# Mutating an antibody Fv against an HTH cro/C1-type protein

The target was an HTH cro/C1-type domain-containing protein from Bacillota.

Target sequence: MLNFNIEKLLKKKKKSKYWLCQNMNITNRNLNRIINGETTSISFKYLEELCKYLDCNLTELISIDNDNKNIS

Starting Fv, numbered sequentially along each chain: VH: QVQLQESGPGLVKPSETLSLTCTVSGGSSSISAYLWGWIRQPPGKGLEWIGSILGRILQLYNPSLKSRVTISVDTSKNQFSLKMNSMTAADTAVYYCARAELYSGSTSTKRSAVYFDYWGQGTLVTVSS VL: QSALTQPPSVSGAPGQRVAISCTGSSANNLGTTYVHWYQQLPRTAPKLLIYGNDKRFSGVPDRFSGSQSGTSASLVITGLQPEDEADYFCQSSETSNYAQVFGTGTKVTVL

Co-folded model of the target and the binder:
Amino acid sequence: MLNFNIEKLLKKKKKSKYWLCQNMNITNRNLNRIINGETTSISFKYLEELCKYLDCNLTELISIDNDNKNIS
Amino acid sequence: QVQLQESGPGLVKPSETLSLTCTVSGGSSSISAYLWGWIRQPPGKGLEWIGSILGRILQLYNPSLKSRVTISVDTSKNQFSLKMNSMTAADTAVYYCARAELYSGSTSTKRSAVYFDYWGQGTLVTVSS
Amino acid sequence: QSALTQPPSVSGAPGQRVAISCTGSSANNLGTTYVHWYQQLPRTAPKLLIYGNDKRFSGVPDRFSGSQSGTSASLVITGLQPEDEADYFCQSSETSNYAQVFGTGTKVTVL
């Protein structure tokens, strides 16, 4: 399952989900769907904006469940 | 370190479909956590981006190739694949898979730009009868 | 037309400085995004040299540097060495559609 570290990164920046929604012009519902892994697709524009507002690259934004632990 | 390896046929007949697979291993090698791309290079010529994929949630394709290209991922095998329909002699090239990352800058209003930090060794695909 | 324009070749003696330009079109104005650079040694895959206009990738010697100004970008090699003989490609992302666009390529010859 692909997971976005949005809440962890928001906590690090001391910013709210509301702040992020306002800056990205995204609804709270759509942001929560991304956070909860419920989306079937995401635009590249949203990926770009998440990285910019959360001060991260893709590898910091995206976490993985059960992938690397089975390999190590 | 992460390693990428292309596999598939070296010879394809005109009008047939090319099918290539990139196997990702080593390091931080999870297919789901990265953006992955396919790039090709006709012999003696420049590089042409074919498309990129992030898990099953984002696919981007070169507009000039979009009608005949599909990129997919198989997380259980840590692989991603390229299918290209209706091959012609103009499609003869070395095909590379690569890992991608996004550069956004720290405070810039510039648009972010994708770069390819690790590449496979490439595989030559010849289209001939 | 998507390709970024580069000179087809440049040359220099060992120890000299060479520069490679990369020029976008009005549709691919490099001043509105970032430029990356790749080295391709003969019969090998490209490898990343410079990303984000001027950041050197891990393991790249400091004699390689990049810059971006106006609508164009430049890669500079100082202290040119025989092993630098290769093809060099710039690359950026189109601002309107996120398509990846490579330059036409420059062959560096060490005399």

All structures and outcomes below were computed rather than measured, and may not reflect real binding.

## 1. VH S32->R/I57->A

VH S32->R/I57->A, compared with the starting reference, was predicted to preserve affinity. In CDR-H1, arginine turned a glancing contact into packing against target I64. In CDR-H2, alanine gave up the isoleucine's packing against target L2, F4 and T40 to I42, but kept the backbone hydrogen bond to I42, which needs no particular side chain. Neither mutation was retained.

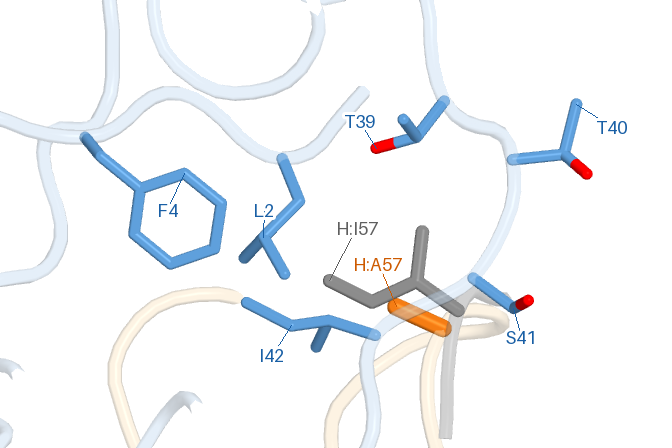
VH I57->A near target L2, F4 and I42, with the old side chain gray, the new one orange and target residues blue. Here and below, any dashes link polar atoms that lie close in one sampled model; the text goes by what most predictions agree on, which may be fewer bonds.

## 2. VH L58->I/L102->R

The VH L58->I/L102->R variant probably bound far less strongly, according to the model, and could not be placed reliably. VH L58 had only grazed the target, whereas VH L102, in CDR-H3, had rested against target F44, E48 and L58. A long, charged side chain may have suited that partly hydrophobic site poorly.

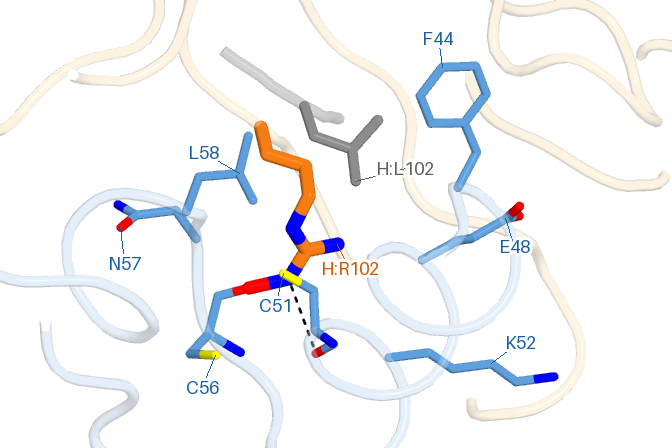
VH L102->R with target F44, E48 and L58.

## 3. VH S30->K, VL Y98->W

The model indicated that VH S30->K/VL Y98->W left the interface about as strong. Lysine lost the serine's contact with target I64. In CDR-L3, tryptophan still met target F44 and exchanged the tyrosine's hydrogen bond to target E48 for packing, suggesting that this bond was dispensable. The reference stayed unchanged.

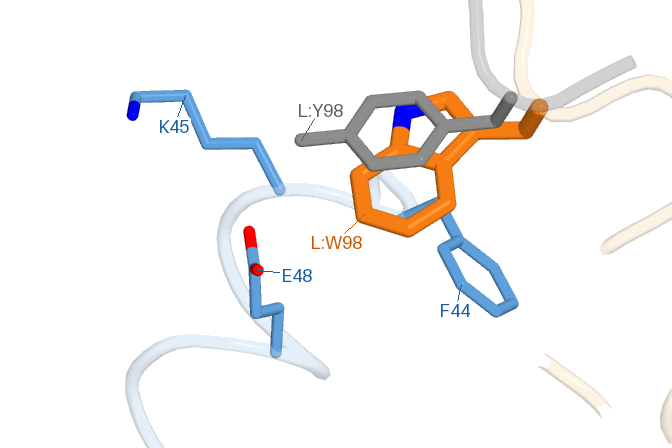
VL Y98->W with target F44, K45 and E48.

## 4. VH L54->V/V114->Y

With VH L54->V/V114->Y, the predicted association seemed to deteriorate. VH L54 had touched the hydrophobic target residues L2, L47 and I62, and VH V114 had touched target F44. Valine may have been too short or tyrosine too bulky, but no dependable binding geometry emerged to decide between them.

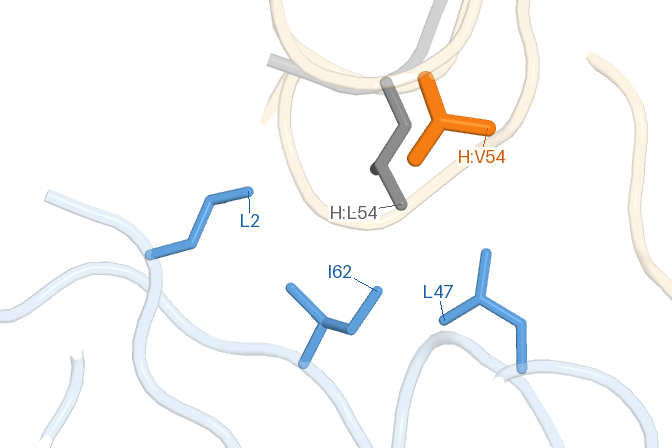
VH L54->V with target L2, L47 and I62.

## 5. VH E101->R/S104->G

When VH E101->R/S104->G was applied, binding was expected to weaken. The CDR-H3 glutamate had lain against target N57 and L58 and hydrogen-bonded to the latter's backbone. Arginine, whose side chain cannot accept such a bond, only brushed N57. Glycine lost the serine's contact with target K52, and the VH K110 backbone bond to K52 also disappeared.

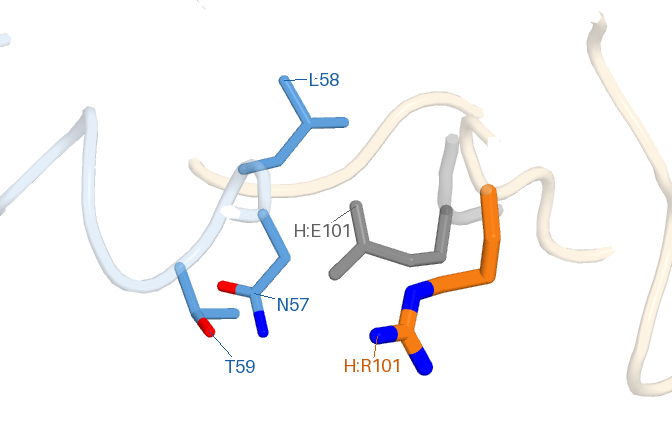
VH E101->R with target N57, L58 and T59.

## 6. VH S32->D/Y34->N

VH S32->D/Y34->N was evaluated for its effect on binding, and the prediction was favorable. Aspartate remained at the fringe, near target L2 and I64, while asparagine touched target T59 less than tyrosine had. Between them, VH A33 gained packing against target S63. These small shifts did not clearly explain the gain, but the design became the reference.

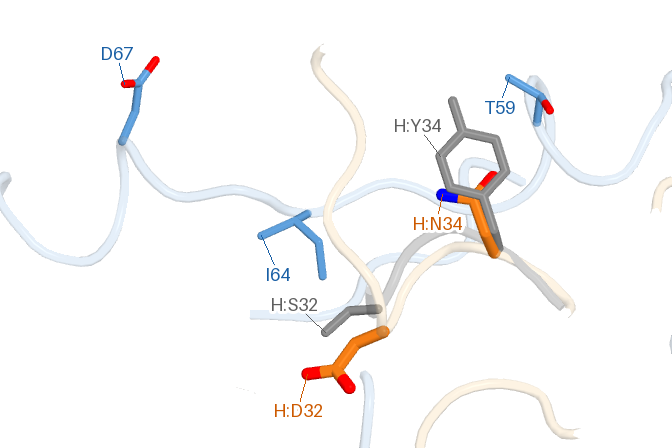
VH S32->D/Y34->N with target T59, I64 and D67.

## 7. VH G105->R, VL S93->W

VH G105->R/VL S93->W, compared with the reference, was predicted to enhance affinity. Neither original residue had made a lasting contact. Tryptophan now lay against target F44, a plausible aromatic pairing, while arginine lightly touched target K52 and D55. VH S104 gained a hydrogen bond to the target C51 backbone and VH S106 one to target D55, while VH K110 and S112 lost earlier bonds. Both mutations were carried forward, their separate contributions unknown.

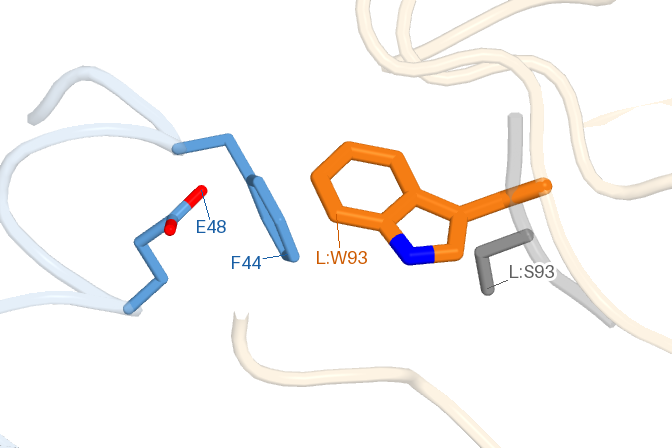
VL S93->W with target F44 and E48.

## 8. VH L54->W, VL Y98->H

The VH L54->W/VL Y98->H variant probably bound far less strongly, and the model settled on no reliable complex. Tryptophan may have overfilled the space that leucine occupied beside target L47 and I62. Histidine also offered target F44 a smaller, more polar ring than tyrosine had.

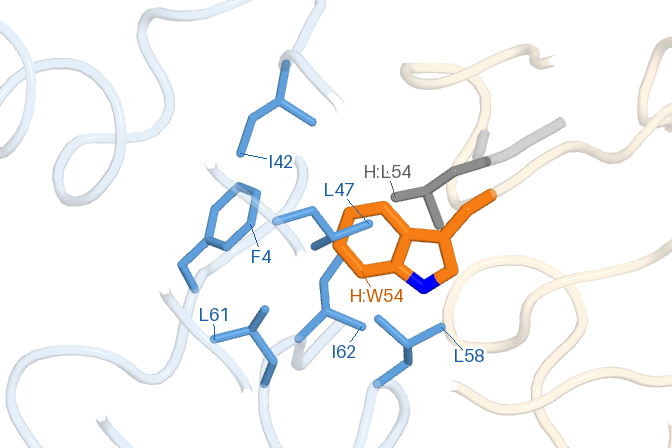
VH L54->W with target F4, L47 and I62.

## 9. VH D32->S/N34->Y/S104->T/S112->G

The model indicated that VH D32->S/N34->Y/S104->T/S112->G strengthened the interface. The first two mutations reversed design 6, and both positions remained peripheral. Threonine replaced the serine's hydrogen bond to target C51 with packing, and kept contact with target K52. Glycine bonded to target E48 through its backbone, and neighboring VH R111 gained packing there, although VH L102 lost target F44. A closer fit of CDR-H3 against this helix may have helped. All four mutations entered the reference.

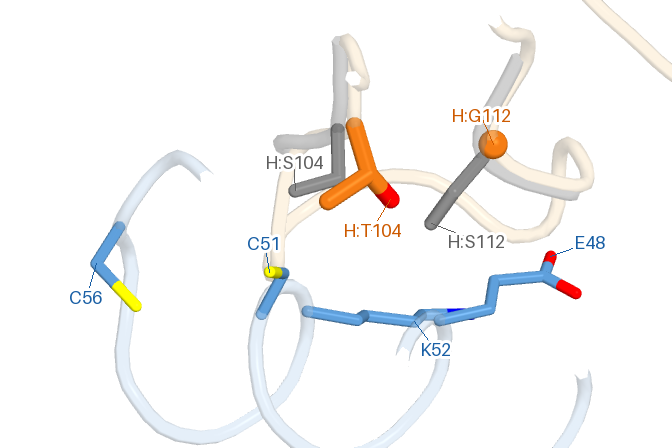
VH S104->T/S112->G with target E48, C51 and K52.

## 10. VH S28->N/G112->H

With VH S28->N/G112->H, the predicted association seemed to deteriorate sharply. VH position 28 made no sustained contact before or after. Histidine kept the backbone bond to target E48 and added packing, but VH S108 lost its backbone bond to target K52, and VH A33 lost target S63. The larger side chain may have displaced CDR-H3.

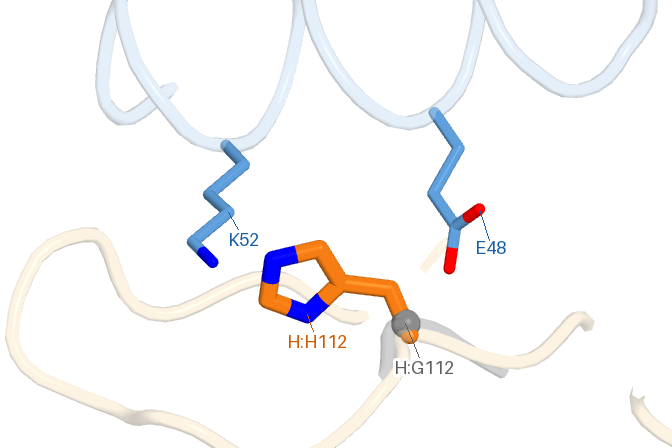
VH G112->H with target E48 and K52.

## 11. VH S106->V/G112->N

When VH S106->V/G112->N was applied, binding was expected to weaken greatly. Valine replaced the serine's hydrogen bond to target D55 with nonpolar contact, a poor match for a carboxylate. Asparagine added packing and a hydrogen bond at target E48, yet VH A33 again lost target S63. As in design 10, extra contact from VH position 112 accompanied a poorer prediction.

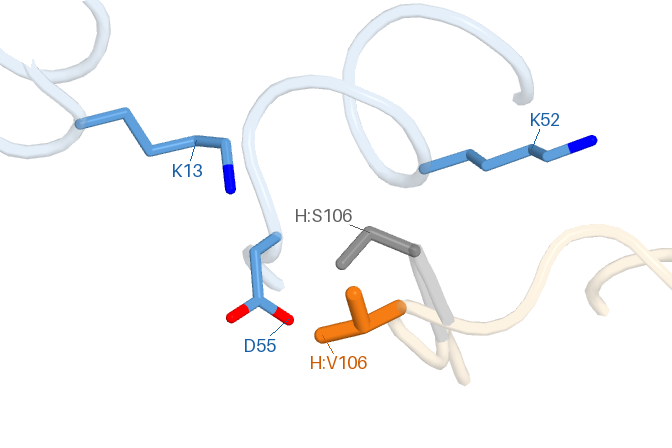
VH S106->V with target K13, K52 and D55.

## 12. VH S32->G/Y34->E/L58->I/L60->P

VH S32->G/Y34->E/L58->I/L60->P was assessed for binding, and the prediction was unfavorable. Glycine stayed peripheral, and glutamate lost a faint contact with target T59. Isoleucine extended its packing from target F44 to I42 and L47, but proline lost F44. The backbone bond between VH I57 and target I42 vanished, as did VH L54 contact with target L47, suggesting that proline may have distorted CDR-H2.

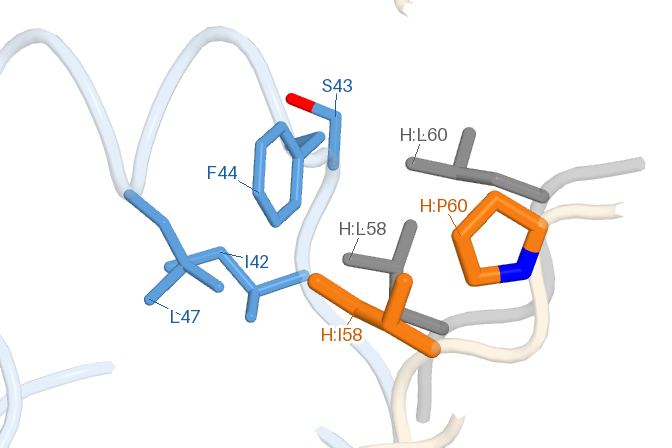
VH L58->I/L60->P with target I42, F44 and L47.

## 13. VH I57->V/V114->Y

VH I57->V/V114->Y, compared with the reference, was predicted to reduce affinity. Valine kept the backbone bond to target I42 but no longer reached target L2 and F4, while tyrosine remained against target F44. Because alanine at VH 57 had been tolerated in design 1, and tyrosine at VH 114 had also featured in design 4, the tyrosine was the likelier cause, though it was never tested alone.

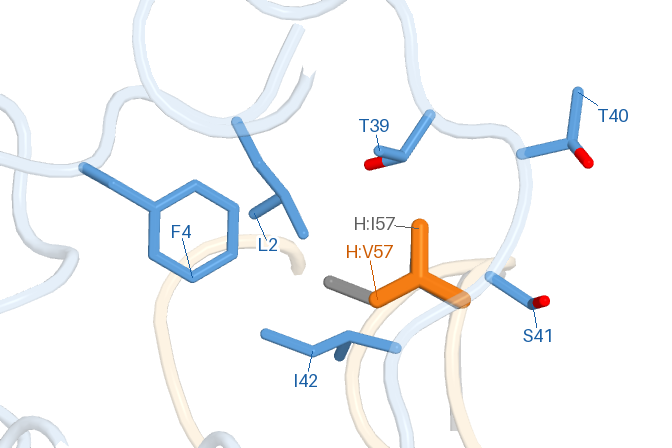
VH I57->V with target L2, F4 and I42.

## 14. VH S32->L/A33->R/L60->I/L102->F

The VH S32->L/A33->R/L60->I/L102->F variant probably bound far less strongly, by the model's estimate. Leucine at VH 32 only skimmed the target. Arginine hydrogen-bonded to the backbone of target T59 and I62, and phenylalanine added target F44 to the former leucine's contacts. However, VH I60 and VL W93 both lost F44, and VH E101 lost its bond to the target T59 backbone. The bulkier residues may have crowded out existing interactions.

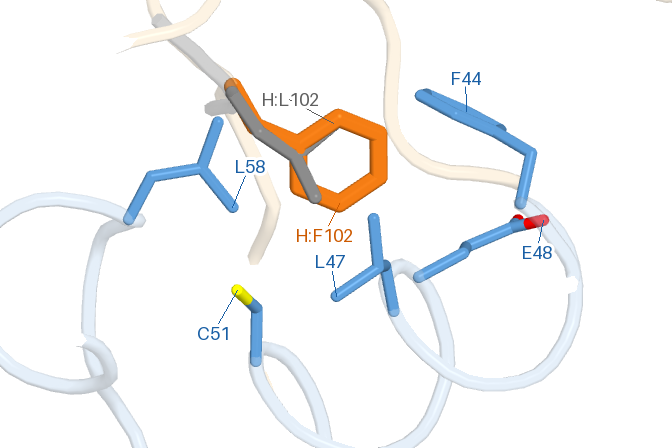
VH L102->F with target F44, E48, C51 and L58.

## 15. VH L102->S/R105->N

The model indicated that VH L102->S/R105->N greatly weakened the interface. Serine stayed against target L58 and hydrogen-bonded to its backbone, but lost the leucine's packing with target E48 and C51. Asparagine lost the arginine's faint contact with target K52, and the VH S108 bond to K52 disappeared. A small polar residue at VH 102 probably left this site underfilled.

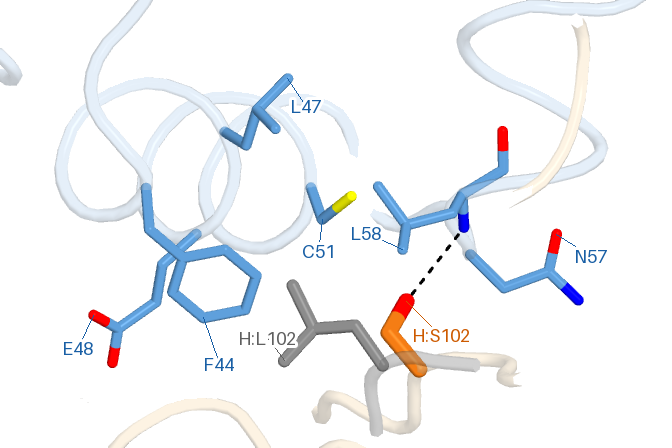
VH L102->S with target E48, C51 and L58.

## The final design and the target's preferences

Design 9 was the best overall, differing from the start by VH S104->T/G105->R/S112->G and VL S93->W. It was predicted to bind far better than the starting Fv, with moderate confidence in the modelled interface.

Final Fv: VH: QVQLQESGPGLVKPSETLSLTCTVSGGSSSISAYLWGWIRQPPGKGLEWIGSILGRILQLYNPSLKSRVTISVDTSKNQFSLKMNSMTAADTAVYYCARAELYTRSTSTKRGAVYFDYWGQGTLVTVSS VL: QSALTQPPSVSGAPGQRVAISCTGSSANNLGTTYVHWYQQLPRTAPKLLIYGNDKRFSGVPDRFSGSQSGTSASLVITGLQPEDEADYFCQSWETSNYAQVFGTGTKVTVL

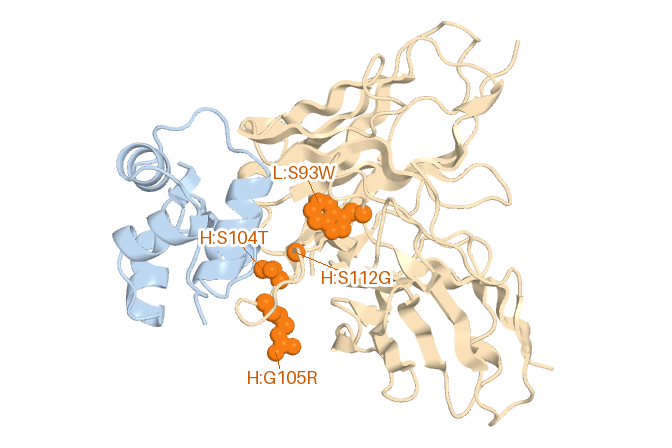
The final complex, with the target pale blue, the binder pale orange and side chains differing from the start as orange spheres.

Since mutations were always combined, preferences at single positions remained inferences. The predictions favored hydrophobic cover of target F44 by VH L58, L60 and V114, together with the aromatic VL W93 and Y98. They also favored leucine at VH 54, against target L47 and I62, and at VH 102, against target E48, C51 and L58. Every design with a larger or smaller residue at either position fared worse.

Around this core, the predictions favored keeping the VH 57 backbone bond to target I42, glutamate at VH 101 for hydrogen bonds to target N57 through T59, and the VH R111 salt bridge with target E48. Small residues suited the rest of the CDR-H3 contact: threonine at VH 104 beside target C51 and K52, a serine hydroxyl at VH 106 for target D55, and glycine at VH 112 beside target E48. The CDR-H1 edge at VH 30, 32 and 34 appeared more permissive. On this evidence, the changes to avoid were added bulk at VH 112 or 114, proline at VH 60, charge reversal at VH 101, and new contacts gained at the expense of existing ones.